# Pairing a minibinder with the strand edge of a Ty1/copia domain

The surface this binder covers is an exposed β-strand edge and the side chains beside it, on a reverse transcriptase Ty1/copia-type domain-containing protein from Liliopsida. The sequence shown may be one domain of that protein.

Target: MADAFKMSDLGLLRYYLDIEVRQSMRGTSISQGAYVAKILERSGMVGCNPYQVLMATRLKLSKMSTEPLVDATAYRSIVGSLRYLVNTRLDLTFAVGYVSRFLEEPRKDHLAVVKQILRYVAGTKSWGLMYERKKKKQV

Starting binder, 73 residues: NETERMEREIKEALLKKGKELGMIVEFARVRRLSKNTFRIKMLFEMKRKRAKSAIRDIKEMAAEMVKYVLENQ

Predicted starting complex, target first:
Amino acid sequence: MADAFKMSDLGLLRYYLDIEVRQSMRGTSISQGAYVAKILERSGMVGCNPYQVLMATRLKLSKMSTEPLVDATAYRSIVGSLRYLVNTRLDLTFAVGYVSRFLEEPRKDHLAVVKQILRYVAGTKSWGLMYERKKKKQV
Amino acid sequence: NETERMEREIKEALLKKGKELGMIVEFARVRRLSKNTFRIKMLFEMKRKRAKSAIRDIKEMAAEMVKYVLENQ
Repeated sequence: MADAFKMSDLGLLRYYLDIEVRQSMRGTSISQGAYVAKILERSGMVGCNPYQVLMATRLKLSKMSTEPLVDATAYRSIVGSLRYLVNTRLDLTFAVGYVSRFLEEPRKDHLAVVKQILRYVAGTKSWGLMYERKKKKQV
Repeated sequence: NETERMEREIKEALLKKGKELGMIVEFARVRRLSKNTFRIKMLFEMKRKRAKSAIRDIKEMAAEMVKYVLENQ
């Protein structure tokens, strides 16, 4: 923990960018399909059934959950990877923020929601930023 | 061979832009995956306080260059 903070204090960041850039009639899109595949692999979710719903409408999670504790280090790692993905997947912002509330003492029900987010992401690997085509000045 | 030219043009533009943004680029790779799709990998170091805007800017350059090479061939 102190070492991670001290590296931040050095003011240097080492960053690995891995993006897919696709041109279409709508414009040019950036997605991170390969990064999504990596997240799924590290989470044990390779070959999971995709899910079309990001999060249940009336979902209520609590820090006072009575469900069994899960591996907090694994939970934090997965959520951290998803927080990085939010930079390209703004649609995930609320859901990833919500599960981030439980980083200190995650429970089975918290992890179940994280896994549902992963299934949604698995079905939307090509989604990302869109740079819409600017109209050229016409004659 | 046209694909190799496109990949080279994108790579060179990203390296130039990276230098302008203060990135120390360890490598950059551009690979055409299909007619309209390129995969771009880039490993770099830079000052953390400038990284968020620089990463946004490099993504924008990548999008502009992919558009450029495909529209010009």

The binder's second strand runs antiparallel to the target's L13 through Q23, joined by backbone hydrogen bonds. One face of this shared sheet carries the target's R14, Y16 and D18. The other carries its L13, Y15, L17, I19 and V21, and the binder's second helix lies over that face, reaching the target's I30 and Y131.

All structures and binding outcomes here come from a predictive model, not from experiment. Each mutant is compared with the parent, the best design so far, and substitutions are always in the binder.

## The paired strand and its flanks

The first mutant is F27I/R48L/K67Q. F27 rests on the target's Y16, R48 touches its L13 and hydrogen-bonds to the backbone at S8 and G11, and K67 grazes its Q23. Predicted binding is essentially unchanged, and the parent stays. I27 has no steady contact, while L48 keeps the G11 bond and meets the target's M7. Neither the ring nor the arginine appears indispensable.

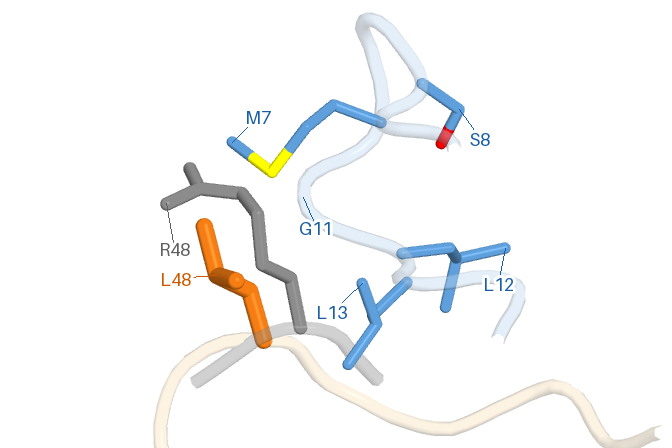
R48L beside the target's M7, S8, G11 and L13, with the old side chain gray, the new one orange and target residues blue. These views use one predicted model apiece and draw its polar contacts as dashes; some don't hold up in repeat predictions, and the text doesn't count them.

In R39K/K41P/E60N, the original R39 forms a salt bridge with the target's D18, K41 lies against its Y16 and D18, and E60 against its Y131. This mutant is a poorer predicted binder and is set aside. K39 preserves the bridge and N60 hydrogen-bonds to Y131, but P41 loses Y16, and the binder's K59 loses a hydrogen bond to the target's T88. Proline is a plausible cause, since its ring restricts the backbone and suits a strand poorly.

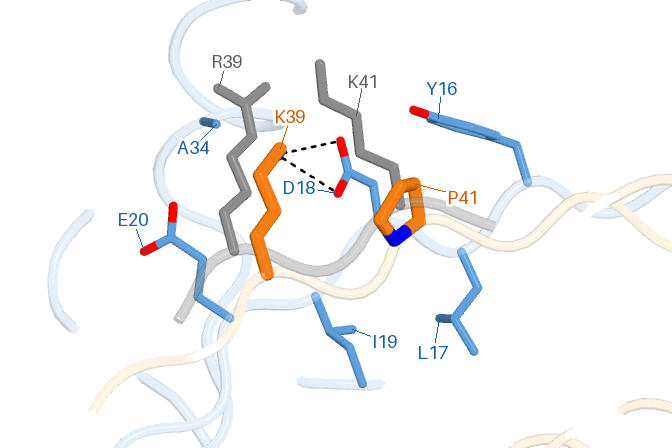
R39K and K41P near the target's Y16 and D18.

I40M/M42K/R56W alters two residues that both pair with and pack against the target, I40 at its I19 and M42 at its L17. R56 only brushes the target's Y131. The calculation strongly disfavors this mutant and finds no reliable bound arrangement, so it is dropped. A lysine charge against the nonpolar L17 is a likely liability, though the three changes cannot be separated.

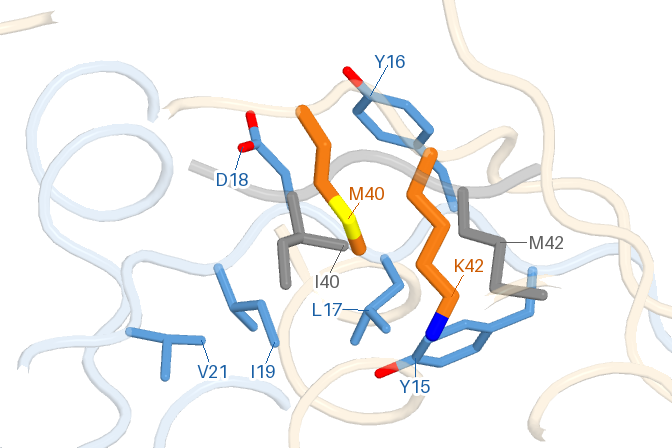
I40M and M42K, laid onto the parent's pose, by the target's L17 and I19.

Next comes L43Y/F44L. L43 touches the target's R14 and Y16, and F44 both pairs with and leans on its Y15. The model sees little difference, and the parent is kept. Y43 retains only Y16, while L44 loses the side-chain contact but keeps the backbone bond, which may be the more important part.

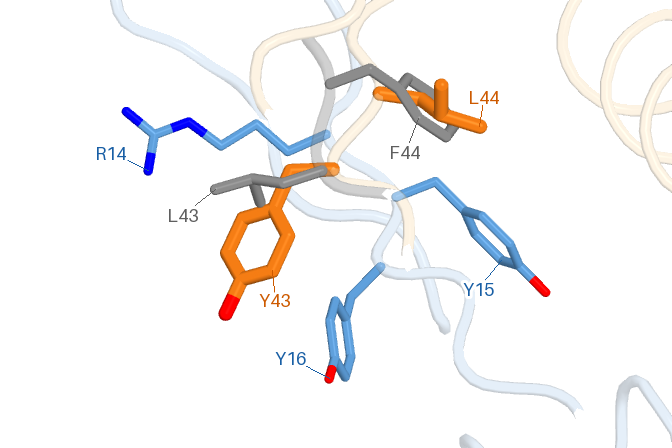
L43Y and F44L opposite the target's R14, Y15 and Y16.

K41R/M46L replaces the lysine over the target's Y16 and D18 and the methionine whose backbone pairs with its L13. The mutant is about as likely to bind as the parent, by the model, and is not adopted. R41 makes the same contacts as lysine, and L46 adds a side-chain contact with L13 to no evident benefit.

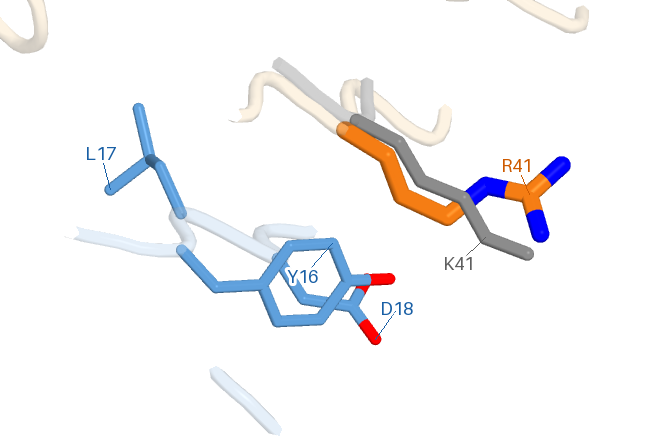
K41R next to the target's Y16 and D18.

## The helix over the sheet

K47S/R48E/K59I involves K47, which skims the target's G11 and L12, and R48, with its contacts to the target's S8, G11 and L13. K59 lies on the target's L17 and I30 and hydrogen-bonds to its T88. The combination is predicted to improve binding and becomes the parent. I59 sits against the target's L17, I30 and Y131, E48 keeps only L13, and the binder's M46 and A51 now meet the target's Y15. Isoleucine probably suits this greasy patch better than a charged lysine, although no mutant tests that change alone.

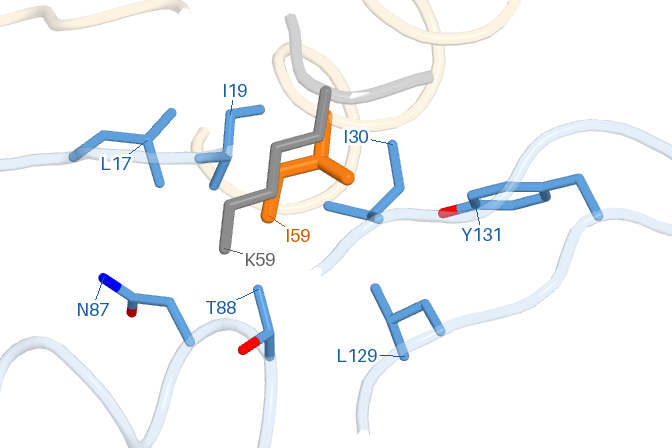
K59I among the target's L17, I30, T88 and Y131.

E48D/I59S shortens two of the new side chains, E48 on the target's L13 and I59 on its L17, I30 and Y131. These substitutions are expected to hurt, and the parent stands. D48 holds L13 and adds a hydrogen bond to the target's Y15, but S59 hardly reaches the patch. A small polar residue probably leaves that nonpolar surface poorly covered.

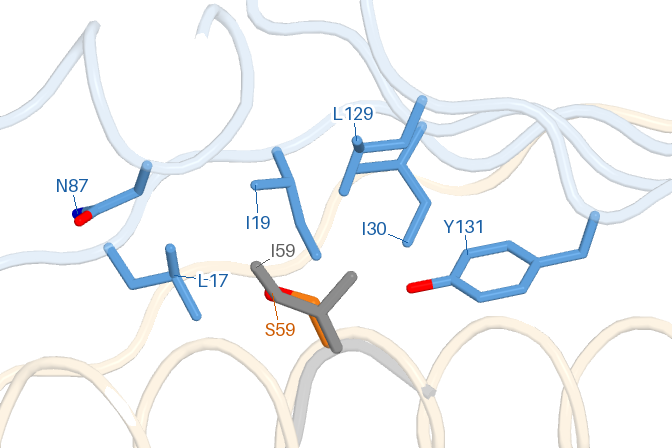
I59S facing the target's L17, I19, I30 and Y131.

In the parent of K41D/I58M, K41 touches the target's D18 and lies near the like charge of its K38, while I58 just grazes its L17. The calculation favors neither design, so nothing carries forward. D41 hydrogen-bonds to the target's Y16 and still touches D18, and M58 remains peripheral. Position 41 seems to accept either charge.

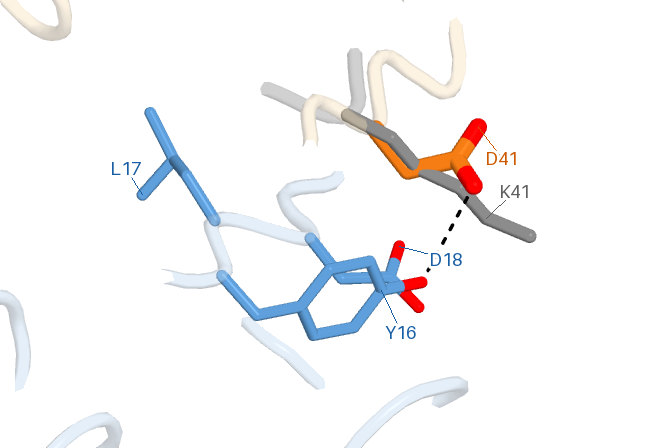
K41D alongside the target's Y16 and D18.

I40Y/I55N/I59G replaces three isoleucines: I40 on the target's I19, I55 on its Y15 and N87, and I59 on its L17, I30 and Y131. The result is a far poorer predicted binder and is discarded. The pose shifts: Y40 spreads over the target's I19 and V21, N55 has no lasting contact, and G59 offers almost nothing. Losing so much nonpolar bulk probably unseats the helix, and the larger ring may add to the displacement.

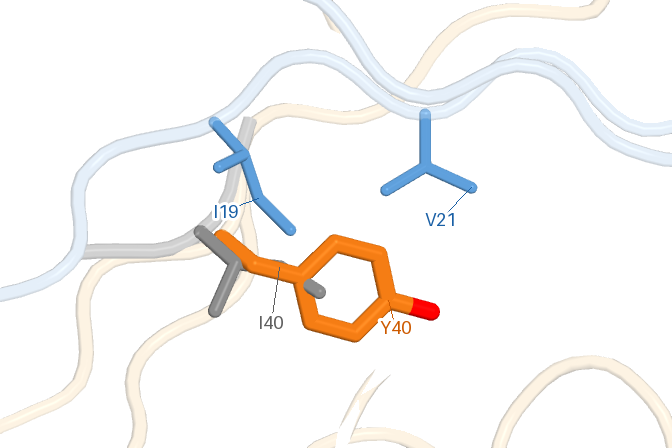
I40Y against the target's I19 and V21.

M42L/L43E/I55G changes M42, paired with the target's L17, together with L43 on its R14 and Y16 and I55 on its Y15 and N87. Binding is predicted to stay much the same, and the parent remains. L42 packs against L17, E43 retains Y16, and G55 scarcely meets the target. A large side chain at 55 thus appears dispensable, at least with leucine at 42 and I59 intact.

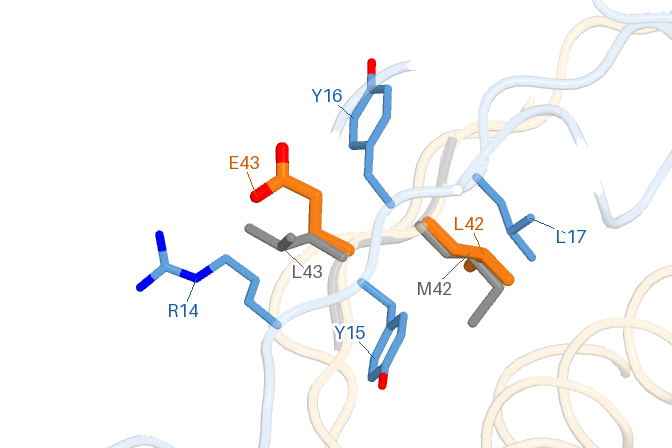
M42L and L43E across from the target's R14, Y16 and L17.

## The outer face and the strand ends

I24F/T37S/E60L samples the rim. I24 is barely within reach of the target's L12, T37 likewise of its V21 and R22, and E60 rests on its Y131. The substitutions are expected neither to help nor to hurt and are not kept. F24 now touches L12, S37 touches R22 and L60 stays on Y131, so added contact at the margins need not bring a predicted gain.

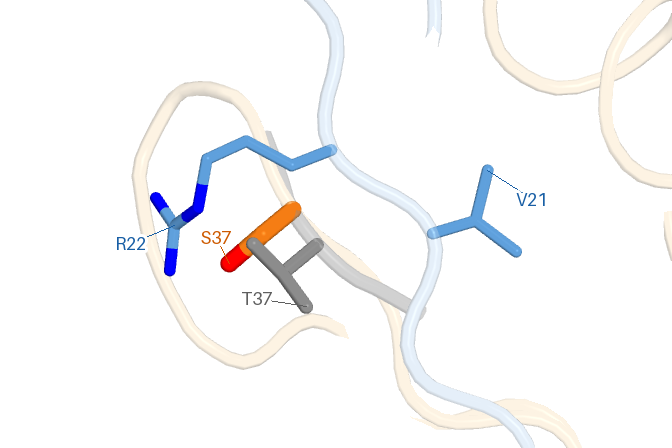
T37S near the target's V21 and R22.

R39E/K41Q removes two positive charges near the target's K38. R39 also bridges to the target's D18, which K41 touches. By the model, binding is no more or less likely, and the parent holds. E39 now faces a like charge in D18, while Q41 hydrogen-bonds to both D18 and the target's Y16. Either the salt bridge matters little or the new bonds offset its loss.

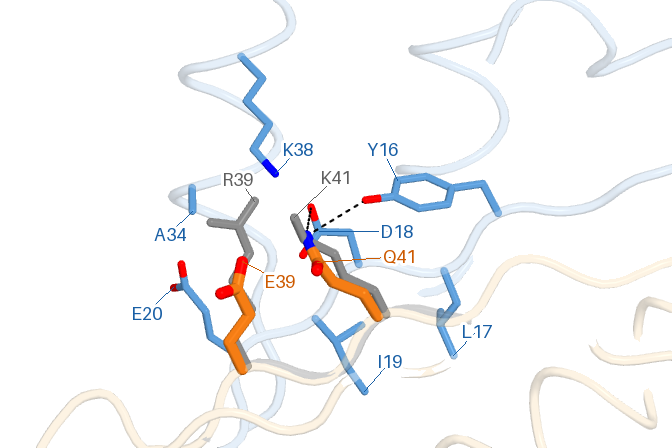
R39E and K41Q around the target's Y16, D18 and K38.

K41Q/M46V/A51V again replaces the lysine near the target's D18 and K38, along with M46, which pairs with its L13 and touches its Y15, and A51, also on Y15. The calculation favors this mutant, and it becomes the parent. Q41 hydrogen-bonds to the target's Y16 without carrying a charge, V46 keeps the backbone pairing, and V51 meets L13. Valine's preference for strands and a snugger fit around L13 may contribute. Glutamine cannot take the credit by itself, having brought no net gain alongside R39E.

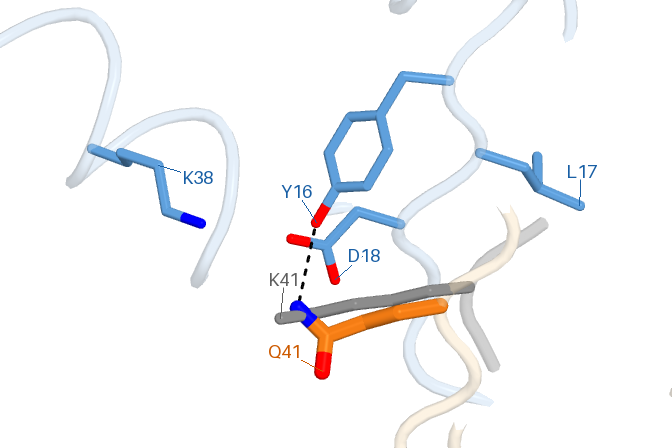
K41Q with the target's Y16, D18 and K38.

E26L/M61Y exchanges E26, salt-bridged to the target's R14, and M61, which has no steady target contact. The pair is a better predicted binder and is carried forward. L26 lies against R14, whose side chain has a nonpolar stretch, and the binder's E45 gains contact with the target's L13. Y61 still makes no steady contact and could act through the binder's own fold. The contacts do not clearly explain the gain.

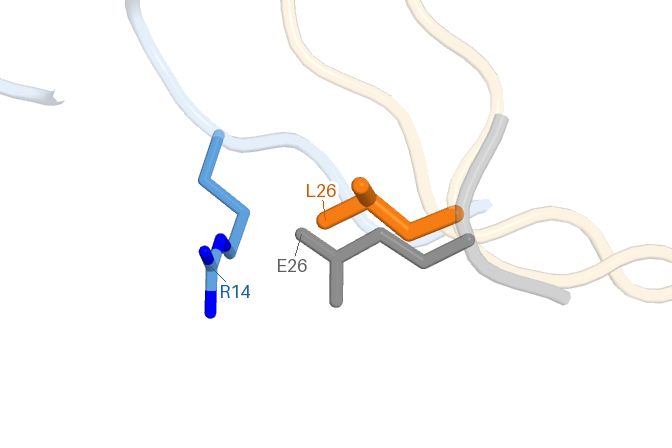
E26L beside the target's R14.

## Side chains along the sheet and helix

V46M/K67R restores methionine where V46 pairs with the target's L13 and replaces K67, now resting on its Q23. It is less likely to bind, by the model, and is not retained. R67 keeps Q23, and M46 reaches the target's Y15. The binder's V51 moves from L13 to Y15, its I55 loses Y15, and its I40 loses side-chain contact with the target's I19. With valine at 51, the longer methionine may crowd its neighbors.

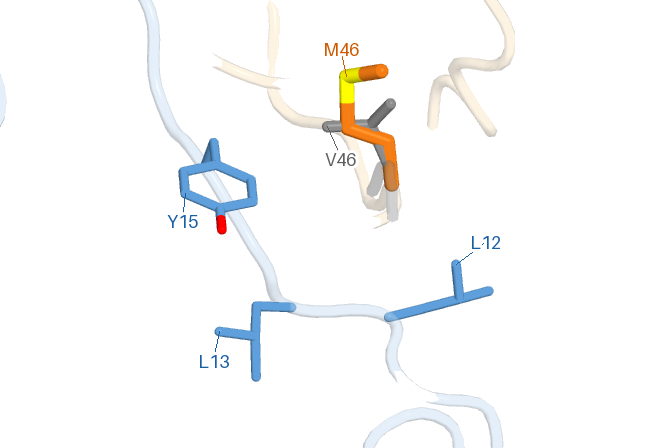
V46M by the target's L12, L13 and Y15.

L26S/I59L/E71R affects L26 on the target's R14, I59 on its L17 and I30, and E71, which bridges to its R133. The predicted effect is negligible, and the parent stays. S26 and R71 lose steady contact, and the binder's E45 loses its bridge to R14, while L59 touches the target's L17, I19, I30 and N87. Leucine seems a sound alternative at 59, and the lost outer contacts are either minor or compensated.

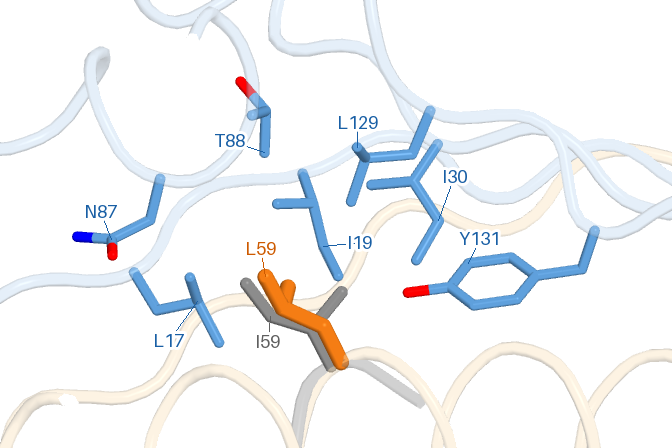
I59L amid the target's L17, I19, I30 and N87.

M42E/F44V/E45Y falls within the paired strand. M42 and F44 pair with and pack against the target's L17 and Y15, respectively, and E45 touches its L13 and bridges to its R14. These substitutions are predicted to impair binding severely and are dropped. Both backbone pairings vanish: E42 turns to the target's Y16, V44 to its R14, and Y45 pairs with its L13. The strand appears to slip out of register, perhaps because glutamate, like lysine earlier, is ill suited to lie against L17.

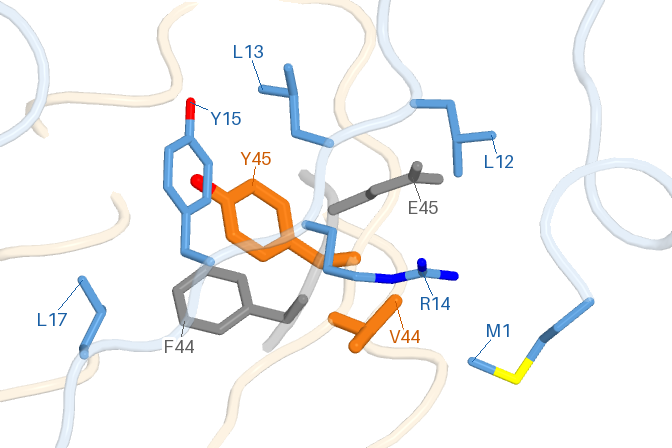
F44V and E45Y along the target's L13, R14 and Y15.

N36A/L43M/E60N changes N36, which pairs with and touches the target's Q23, L43 on its R14 and Y16, and E60 on its Y131. The calculation rates the mutant about level with the parent, which is retained. A36 keeps the backbone bond, M43 keeps both contacts, and N60 adds a hydrogen bond to Y131. N60 is tolerated here, which makes it a less likely cause of the earlier R39K/K41P/E60N result.

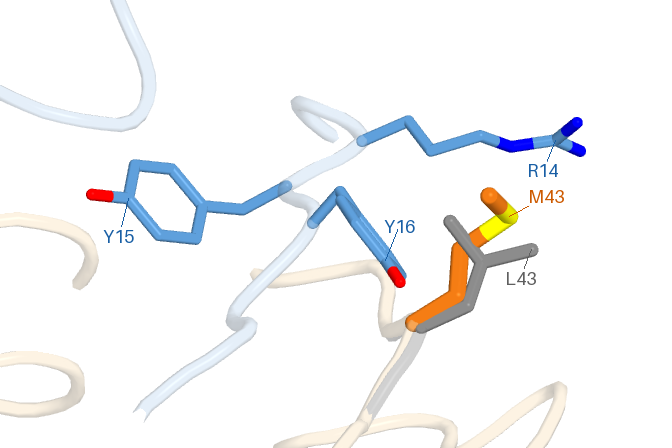
L43M over the target's R14 and Y16.

## The interface as a whole

The best design carries E26L/K41Q/M46V/K47S/R48E/A51V/K59I/M61Y. It is a far better predicted binder than the starting sequence, and its interface is modelled with confidence.

Final binder: NETERMEREIKEALLKKGKELGMIVLFARVRRLSKNTFRIQMLFEVSEKRVKSAIRDIIEYAAEMVKYVLENQ

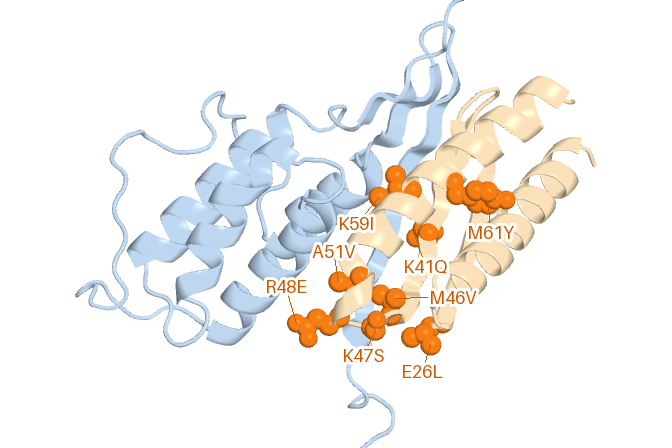
The final complex, with the target pale blue, the binder pale orange and the side chains that differ from the start as orange spheres.

The predictions favor a strand held in register, with binder positions 36, 38, 40, 42, 44 and 46 pairing with the target's Q23, V21, I19, L17, Y15 and L13. They favor nonpolar side chains on the covered face: isoleucine at 40, methionine or leucine at 42, phenylalanine or leucine at 44, and valines at 46 and 51. From the helix, isoleucine or leucine at binder position 59 should cover the target's L17 and I30.

The outer face and rim are more permissive. Neutral, hydrogen-bonding glutamine suits binder position 41, positions 43 and 60 accept varied chemistry, and no single salt bridge emerges as essential. The features to avoid are those seen in disfavored mutants, each alongside other substitutions: a charge at 42, proline at 41, serine or glycine at 59, replacement of I40, and methionine at 46 once V51 is present.